# Shaping a minibinder for a DJ-1/PfpI domain-containing protein

The target is a metazoan DJ-1/PfpI domain-containing protein.

Target sequence: NGAQRGMHSGLREERGSRGISGDRRALGTMAKRVAVVLAGCGVFDGSEIHEASAVLVQLSRDGAEVYAPNIPQMHVVDHVKGQPTPEQRNVLVESARIARGNIKDLATLDVKELDALIIPGGFGVAKNLSTWATQGKNCSISKEVEEVLRAFHAAHKPIGLCCISPVLAAKIFPGCEVTVGHDTECEQWPYAKTAEAMKELGCRHINSQVSQVHVDHRNLLVSTSAFMCNAPVHQIHDGVGRMVQEVLRLA

Starting minibinder: MSREEELRELREKLRRRVRVLRERYGLSEEEEERLYRAFAGQLERAMAAGLTADIAEAMMLYRLNIPKRRGTPFRRFLKVVVEAYEEQERSR

Co-folded model of the target and the binder:
Amino acid sequence: NGAQRGMHSGLREERGSRGISGDRRALGTMAKRVAVVLAGCGVFDGSEIHEASAVLVQLSRDGAEVYAPNIPQMHVVDHVKGQPTPEQRNVLVESARIARGNIKDLATLDVKELDALIIPGGFGVAKNLSTWATQGKNCSISKEVEEVLRAFHAAHKPIGLCCISPVLAAKIFPGCEVTVGHDTECEQWPYAKTAEAMKELGCRHINSQVSQVHVDHRNLLVSTSAFMCNAPVHQIHDGVGRMVQEVLRLA
Amino acid sequence: MSREEELRELREKLRRRVRVLRERYGLSEEEEERLYRAFAGQLERAMAAGLTADIAEAMMLYRLNIPKRRGTPFRRFLKVVVEAYEEQERSR
């Protein structure tokens, strides 16, 4: 059943990382295995597609292990009209669209097999991974998501967060240092209320520009503002990319 | 209080606040109605979904491609609209 060789060929990641003779991952330093947790597919009811894509692009030389919870979506939003619809969808099923089908149920995640965790943003973080969308600072984090975050933290493995995703850390790790951009509202930073809510939870919010990444070295949390900043998409990709590279450096 | 009563109260609060803003900044009645309609439906859906005022505002900013709509009076209308929603949220 030649399944192991055939399965590696079918996964596509093998073509980029194993066929390049100049890739100098030294003996004993293997490509990193990074869990990417998605919250659906689309900014208003799932993961922000550009942020998720930027993460996957940057991990292409290493190894992205994509996960999502197998739960109903809170909303299915018509992104043209910006309105919820009566349709019902599943977070894992929709996240598979971004992962091109190569995705696992979050319940199967084993931190021992992984080197780092990244959660890109999107309102699905506030709707599906937590109750932030309805309860703000008084929210709860999905049990599976909280367990994953705590497991990586306890294992001293870095966690990357962008856009609205740092609210998860602010809730779970009081006193942590993260950024969602700026805490004073202006044209470039229209979402300063999120930073204020995080501070009310005891988080040390660090002001940052779209190009900057903040590292909480005590907690190994790496964060960047991404689309909390009103900036062109290429700048969002660059900033998210820097966040991913910092996560890889710390892993 | 019923969901229908909450929606009625929100609409009344929004109408009052938008009228004050119209008078302050010299908007036409047509501009007032257009702005009211642009926000009212979004707020009603946000309230029905139980969203916090912060998330409702964030989704409206993101959806409307705000870099091109950040000028006054649009941003001032958004703030007035969000304040009405916050007031309703507190009364729950």
């Amino acid at each position: 059943n030649g399944a192991q060789r055939g399965m590696h060929s079918g996964l596509r990641e093998e073509r980029g990382s194993r066929g390049i003779s100049g890739d100098r991952r030294a003996l004993g330093t293997m490509a990193k295995r990074v869990a990417v947790v998605l919250a659906g597919c689309g900014v208003f009811d799932g993961s922000e597609i550009h942020e998720a894509s930027a993460v996957l692009v940057q991990l292409s030389r290493d190894g992205a292990e994509v996960y999502a919870p197998n739960i109903p979506q809170m909303h299915v939003v018509d992104h043209v009209k910006g309105q919820p619809t009566p349709e019902q969808r599943n977070v894992l099923v929709e996240s598979a669209r971004i992962a091109r089908g190569n995705i696992k149920d979050l319940a199967t995640l084993d931190v021992k097999e992984l080197d780092a965790l990244i959660i890109p943003g999107g309102f699905g973080v506030a709707k599906n991974l937590s109750t932030w969308a309805t309860q703000g600072k008084n929210c709860s984090i999905s049990k599976e998501v909280e367990e994953v975050l705590r497991a990586f933290h306890a294992a001293h493995k870095p966690i990357g967060l962008c856009c609205i995703s740092p609210v998860l850390a602010a809730k779970i790790f009081p006193g942590c240092e993260v950024t969602v951009g700026h805490d004073t509202e202006c044209e470039q930073w229209p979402y300063a209320k999120t930073a204020e809510a995080m501070k009310e939870l005891g988080c040390r919010h660090i002001n940052s520009q779209v190009s900057q990444v903040h590292v909480d070295h005590r907690n190994l949390l790496v964060s960047t503002s991404a689309f909390m900043c009103n900036a062109p998409v290429h700048q969002i990709h660059d900033g998210v990319g820097r966040m991913v590279q910092e996560v890889l450096r710390l892993a | 209080m019923s969901r229908e009563e909450e929606l009625r109260e929100l609409r009344e609060k929004l109408r009052r606040r938008v009228r004050v803003l119209r008078e302050r900044y010299g908007l036409s009645e047509e501009e007032e109605e257009r702005l009211y309609r642009a926000f009212a439906g979004q707020l009603e859906r946000a309230m029905a979904a139980g969203l916090t005022a912060d998330i409702a505002e964030a989704m409206m900013l993101y959806r409307l491609n705000i870099p091109k709509r950040r000028g006054t009076p649009f941003r001032r209308f958004l703030k007035v609209v969000v304040e009405a929603y916050e007031e309703q949220e507190r009364s729950r």

All structures and binding effects described here are computational predictions, with no experimental measurements behind them.

## The loop and the front of helix 3

Q: Binder T52, in the loop before helix 3, makes a backbone hydrogen bond with target A133 and rests against T134 and Q135. Is the T52V variant worse at binding than the starting design?

A: Yes, it is predicted to be far worse, and no reliable bound pose emerges. Valine is about threonine's size but lacks its hydroxyl, which may help set up the loop and the start of the helix. The starting design remains the parent sequence, the best so far and the base for the next round.

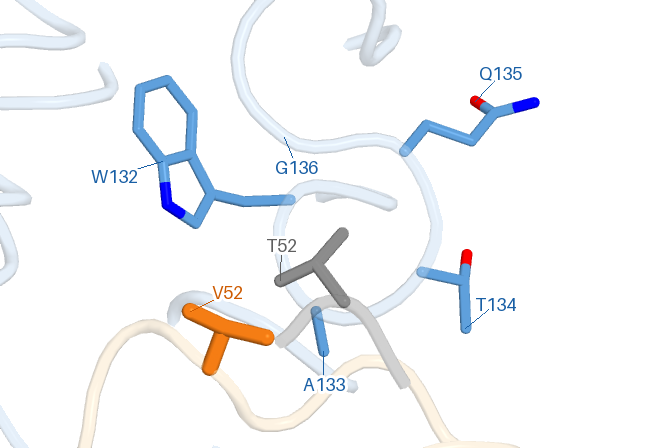
T52V, overlaid on the earlier design's pose near target A133, T134 and Q135, with the old side chain gray, the new one orange and target residues blue. Each close-up shows one of several predicted models, with close polar atoms joined by dashes; some don't hold up in repeat predictions, and the text doesn't count them.

Q: Binder A58 in helix 3 touches target F123 and Y191, while R69 (helix 3) and E83 (helix 4) have no steady partners. A58M, R69E and E83K together: good idea or bad idea for binding?

A: Good idea: predicted affinity rises sharply, and this becomes the parent sequence. M58 adds target I164 and M228 to its neighbors, E69 meets F227, and K83 stays free. Binder K13 and R24 gain salt bridges to target E185 and E187, while those from binder K79 and E86 disappear. Methionine plausibly fills a hydrophobic pocket, though the round cannot assign credit to one substitution.

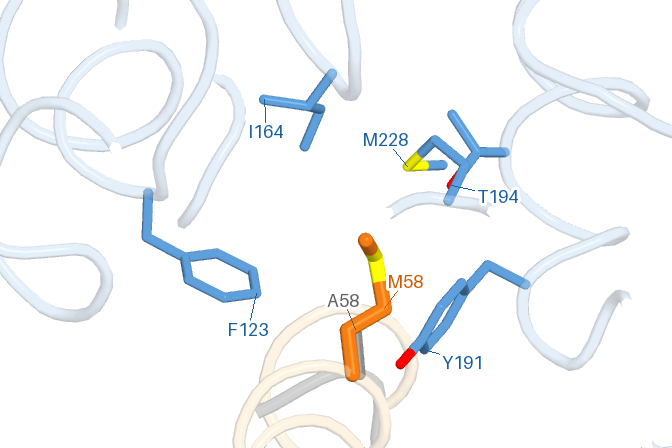
A58M among target F123, I164, Y191 and M228.

Q: Binder I55, early in helix 3, sits against target F123, W132 and A133. Would I55E hurt the binder's grip?

A: Yes, it is expected to weaken binding severely, so I55 stays. Glutamate still reaches F123 and A133 but loses W132. The likely cost is placing a charge, which prefers water, against a nonpolar surface.

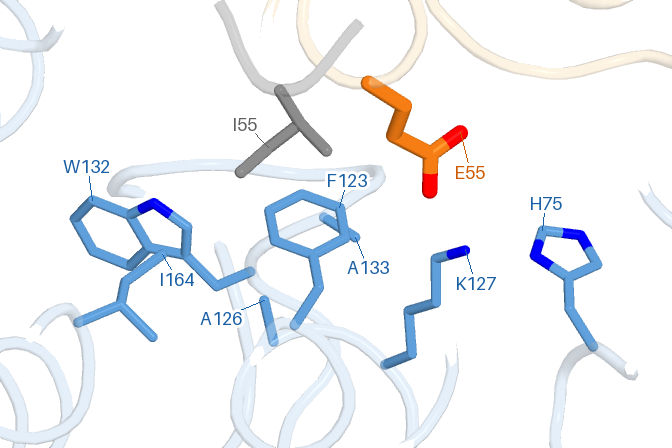
I55E beside target F123, W132 and A133.

Q: Binder G50 in the loop grazes target A133 and T134, and Q88 in helix 4 only brushes K81 and Q83. What is the impact of G50Y with Q88L on binding strength?

A: Computed binding strength falls steeply, and the pair is dropped. The variant has no dependable pose. Glycine allows backbone angles that tyrosine resists, so the loop may be strained, but the two effects are not separated here.

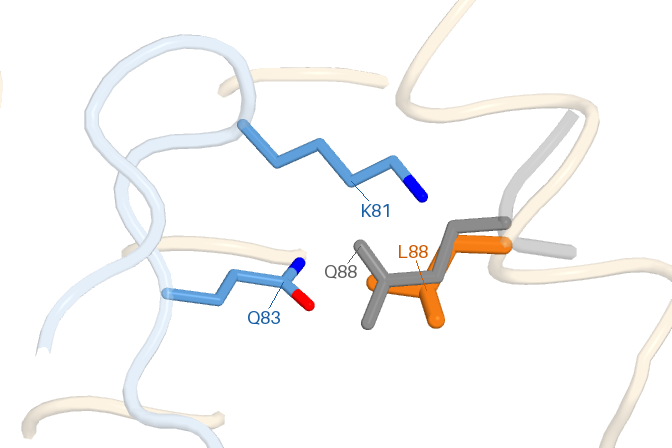
Q88L near target K81 and Q83.

Q: Besides G50's light touch on target A133 and T134, binder M58 contacts F123, I164, Y191 and M228, and M59 contacts F44 and F123. How does the combination of G50Q, M58I and M59R rate?

A: Very harmful, by prediction, and none is kept. Again the complex cannot be placed with confidence. Each substitution is a suspect: the loop loses its glycine, position 58 gets a shorter, branched side chain, and position 59 brings a charge to aromatic rings.

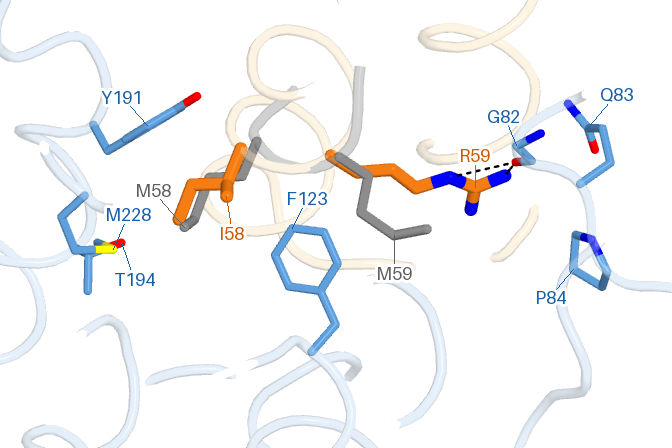
M58I and M59R with target F123, Y191 and M228.

## Helix 2 and the flanks of the site

Q: Binder R45 in helix 2 leans on target Q83. In helix 3, D54 forms a salt bridge with target K193, and R63 touches F44, K81 and G82 while hydrogen bonding to the V80 and K81 backbone. Is the R45K, D54F, R63K variant worse than the parent sequence?

A: Yes, its modelled binding is weaker, and it is set aside. K45 gains a hydrogen bond to target Q83, and K63 keeps F44 while bonding to the H79 and V80 backbone. F54 lies against K193 and T194 but cannot pair charges, which is one possible source of the loss.

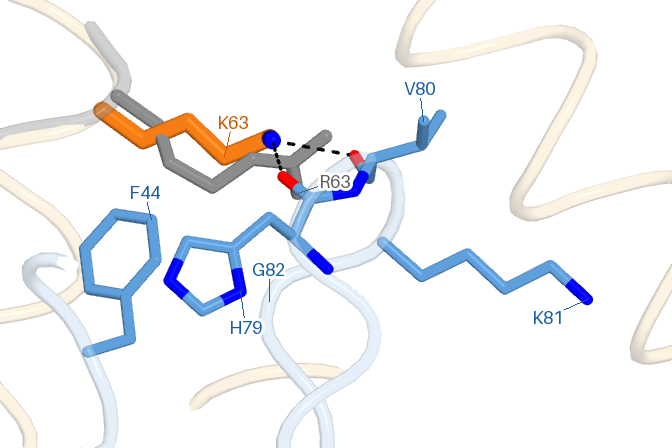
R63K near target F44, H79, V80 and K81.

Q: Binder Y36 in helix 2 has no consistent contact with the target. Y36A: good idea or bad idea?

A: Bad idea; predicted binding drops, and the tyrosine stays. Alanine makes no contact either, but binder R45 loses its hold on target Q83. The large ring may support the binder's own fold and so help position helix 2.

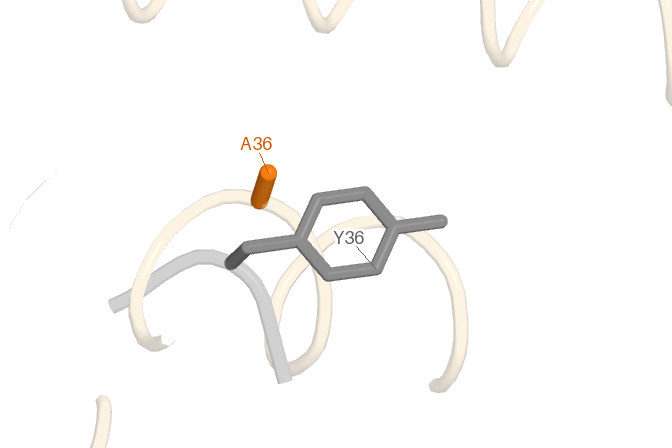
Y36A, with no target residue close enough to be drawn.

Q: Binder L51 in the loop nestles against target H75, K127 and A133, and L61 in helix 3 touches Y191. Would L51W with L61V hurt the grip?

A: Yes, the prediction is a much weaker grip, so both leucines remain. W51 keeps H75 and K127 but loses A133, while V61 touches P190 and Y191. Tryptophan may be too bulky for this spot, and valine is less suited to a helix than leucine; either could contribute.

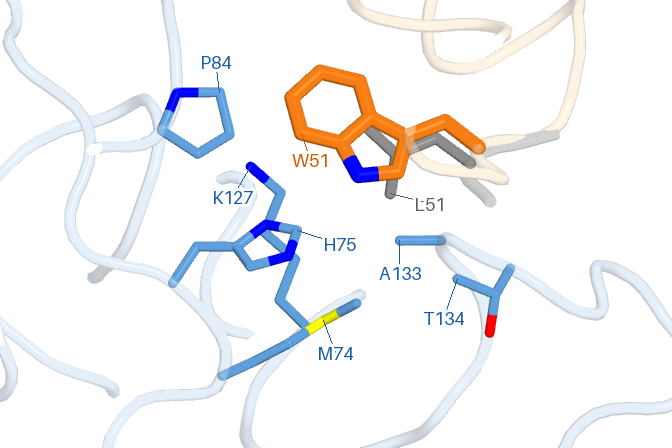
L51W beside target H75, K127 and A133.

Q: Binder D54 pairs with target K193, while K68, at the other end of helix 3, only skims N230. What is the impact of D54P with K68L?

A: Expected binding strength decreases greatly, and the parent sequence stands. P54 touches K193 without a salt bridge, and L68 meets target E187 and P190. Binder K13 and R24 lose their salt bridges, K79 pairs with target E185 instead, and binder Q42 bonds to the target's K81 backbone. Such scattered changes suggest that the binder settles differently, though which substitution drives this is unclear.

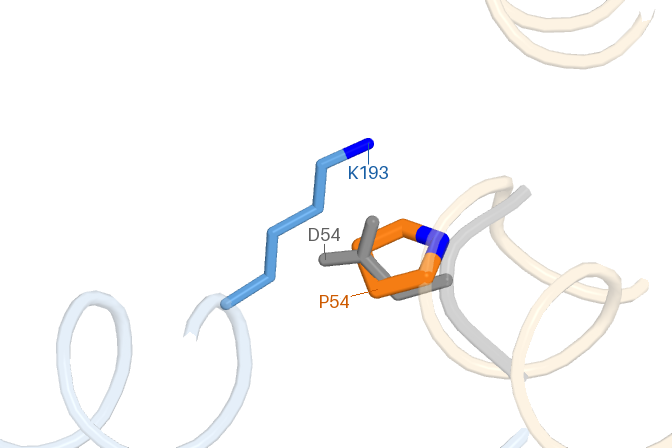
D54P next to target K193.

## Helix 3 and its neighbors

Q: Binder R17 in helix 1 forms a salt bridge with target E185. In helix 3, Y62 is surrounded by target V43, F44, F123, Y191 and F227, and E69 also touches F227. How does R17Y with Y62V and E69F rate?

A: Most likely very harmful to predicted binding, so it goes no further. No trustworthy pose is found. Valine probably leaves much of the aromatic pocket empty, but the other two substitutions, each removing a charge, may share the blame.

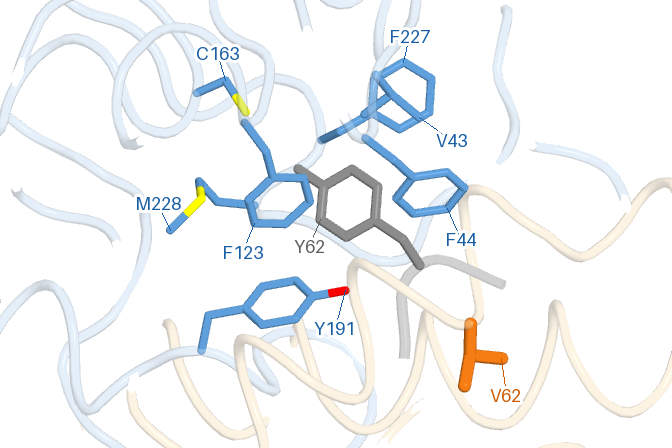
Y62V, overlaid on the earlier design's pose, among target V43, F44, F123, Y191 and F227.

Q: Binder R63 lies along target F44, K81 and G82 and hydrogen bonds to the V80 and K81 backbone. Is R63M worse than the parent sequence?

A: No, the two are predicted to be about equivalent, and arginine is retained. Methionine keeps F44 and G82 but gives up the hydrogen bonds. A long side chain covering F44 seems sufficient, even without the charged tip.

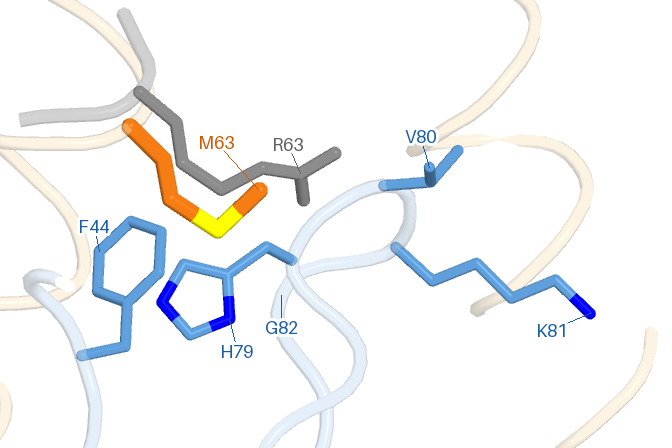
R63M near target F44, V80, K81 and G82.

Q: Binder D54 rests on target K193 and pairs with its charge. D54G, on its own: good idea or bad idea?

A: Bad idea; computed affinity falls, and D54 stays. Glycine has no lasting target contact and may also loosen the helix. Phenylalanine, proline and glycine all lose the salt bridge here, which suggests it helps, though only glycine is tested alone.

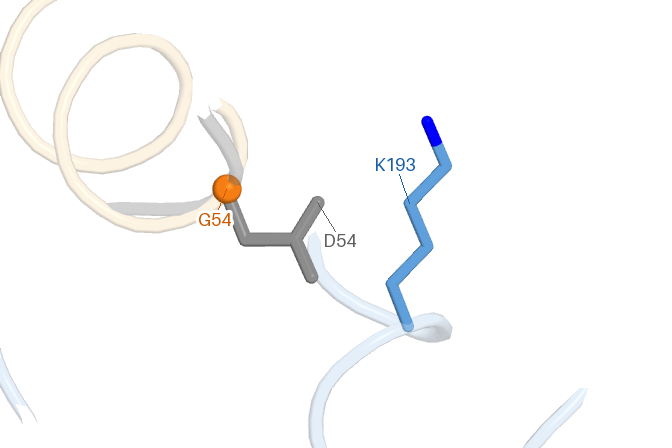
D54G next to target K193.

Q: Binder Y62 sits among target V43, F44, F123, Y191 and F227, and hydrogen bonds to the F227 backbone. Would Y62F hurt the grip?

A: No, it is predicted to improve it, and F62 joins the parent sequence. The ring keeps the same neighbors and loses only the hydrogen bond. In this oily pocket, that bond probably does not repay the cost of pulling a hydroxyl out of water.

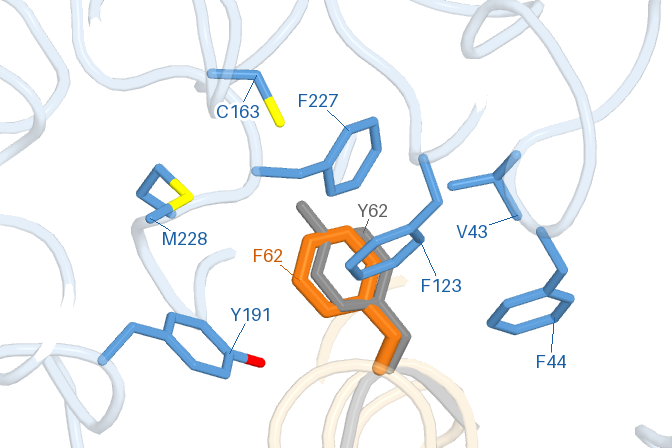
Y62F among target V43, F44, F123, Y191 and F227.

## Around the rim

Q: Binder K68 in helix 3 lightly touches target N230 and P232. Q88 in helix 4 now contacts target K81 and hydrogen bonds to Q83. What is the impact of K68E with Q88L?

A: Modelled binding strength increases, and both enter the parent sequence. E68 hydrogen bonds to N230, despite the like charge of target E187 nearby. L88 rests on Q83, and binder A84 settles against target V80 and K81. Either substitution could supply the gain. Since Q88L is tolerated here, G50Y looks the likelier problem in their earlier pairing.

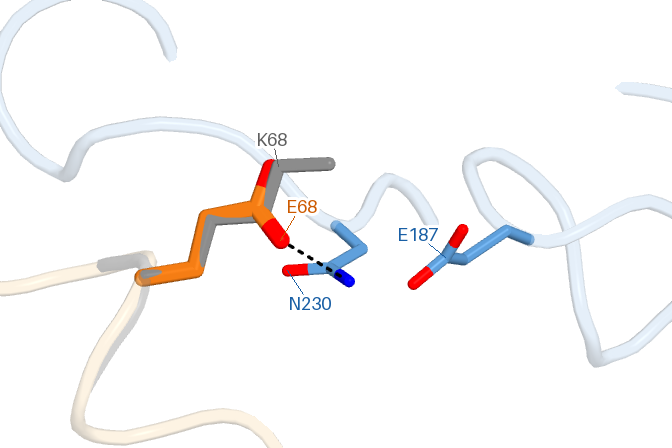
K68E near target E187 and N230.

Q: Binder R37 and A49, both in helix 2, make no regular contact with the target. How does R37E with A49H rate?

A: Strongly harmful to predicted binding, and neither is carried forward. H49 reaches target P84, E37 remains free, and binder R17 pairs with target E187. However, binder L61 loses target P190, and E68 loses its bond to N230. The larger histidine may nudge the binder aside, or the charge reversal may disturb its fold.

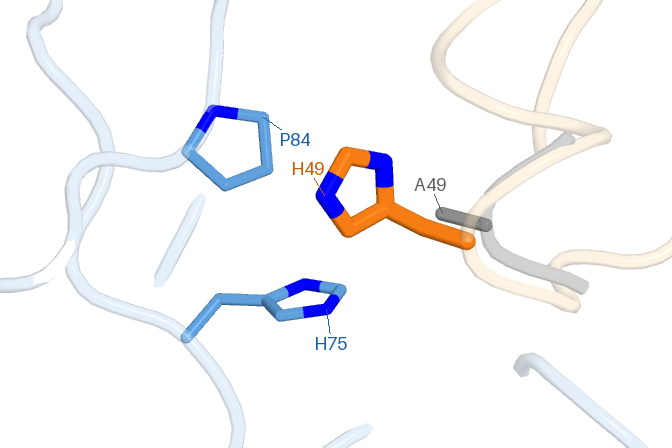
A49H near target H75 and P84.

Q: Binder E69, late in helix 3, lies against target F227 and makes a backbone hydrogen bond with V233. Is E69I worse than the parent sequence?

A: Yes, it is computed to bind far more weakly, so E69 stays. Isoleucine holds neither contact. Binder K13 and R24 lose their salt bridges, while K79 takes over target E185, Q42 bonds to the target's K81 backbone and R45 meets target P84. The branched side chain may distort this end of the helix and shift the pose.

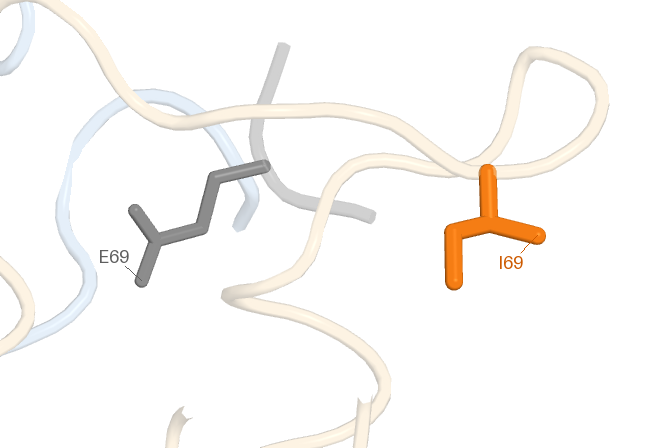
E69I, with the old binder overlaid on the new pose and no target residue close enough to be drawn.

Q: Back at the front of helix 3, binder I55 still touches target F123, W132 and A133. I55L: good idea or bad idea?

A: Neither, really. Predicted binding holds steady, and the parent sequence keeps I55. Leucine contacts F123 and A133 but misses W132, just as glutamate does. That points to charge, more than the lost contact, as the trouble with I55E.

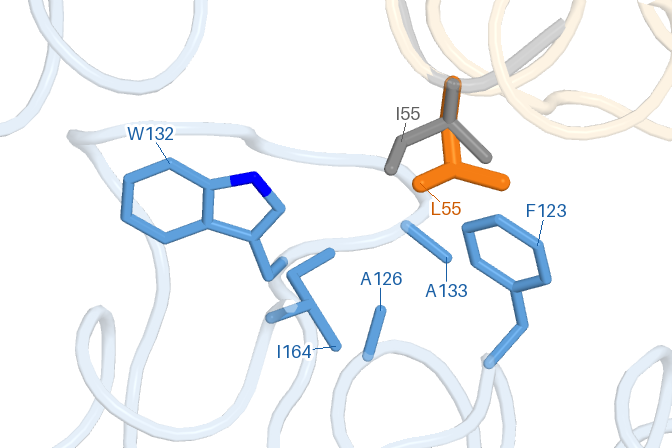
I55L beside target F123, W132 and A133.

## What this target wants

The best design overall carries A58M, Y62F, K68E, R69E, E83K and Q88L. It is predicted to bind far better than the start, with a confidently modelled interface.

Final sequence: MSREEELRELREKLRRRVRVLRERYGLSEEEEERLYRAFAGQLERAMAAGLTADIAEMMMLFRLNIPEERGTPFRRFLKVVVKAYEELERSR

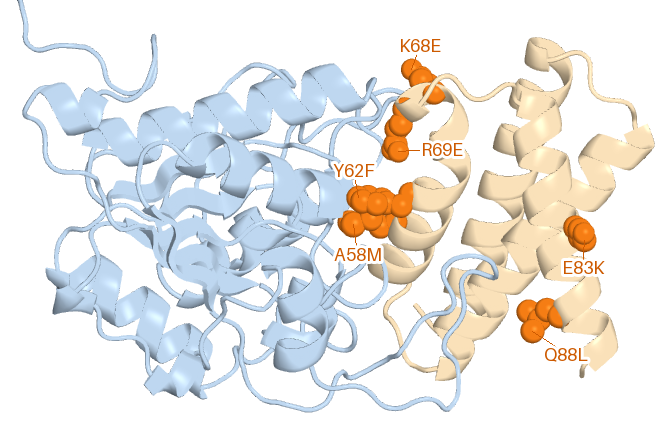
The final complex, with the target pale blue, the binder pale orange and side chains that differ from the start shown as orange spheres.

The predictions favor a hydrophobic face on binder helix 3, covering target F44, F123, Y191 and F227. That means isoleucine or leucine at 55 and phenylalanine in preference to tyrosine at 62. M58, M59 and L61 complete the face, although they are only ever changed alongside other residues. Position 63 accepts arginine or methionine against target F44.

Around that core, the models favor T52 in the loop along target A133, D54 beside K193, and E69 by F227 and V233. The best design also places E68 at target N230 and L88 at Q83, with binder K13 and R24 pairing with target E185 and E187.

The predictions argue against a negative charge at 55, valine at 52, glycine at 54 and isoleucine at 69. Bulkier residues at 49 to 51 are suspect too, on the evidence of combined substitutions. Even a residue away from the target can matter, as the predicted cost of trimming binder Y36 shows.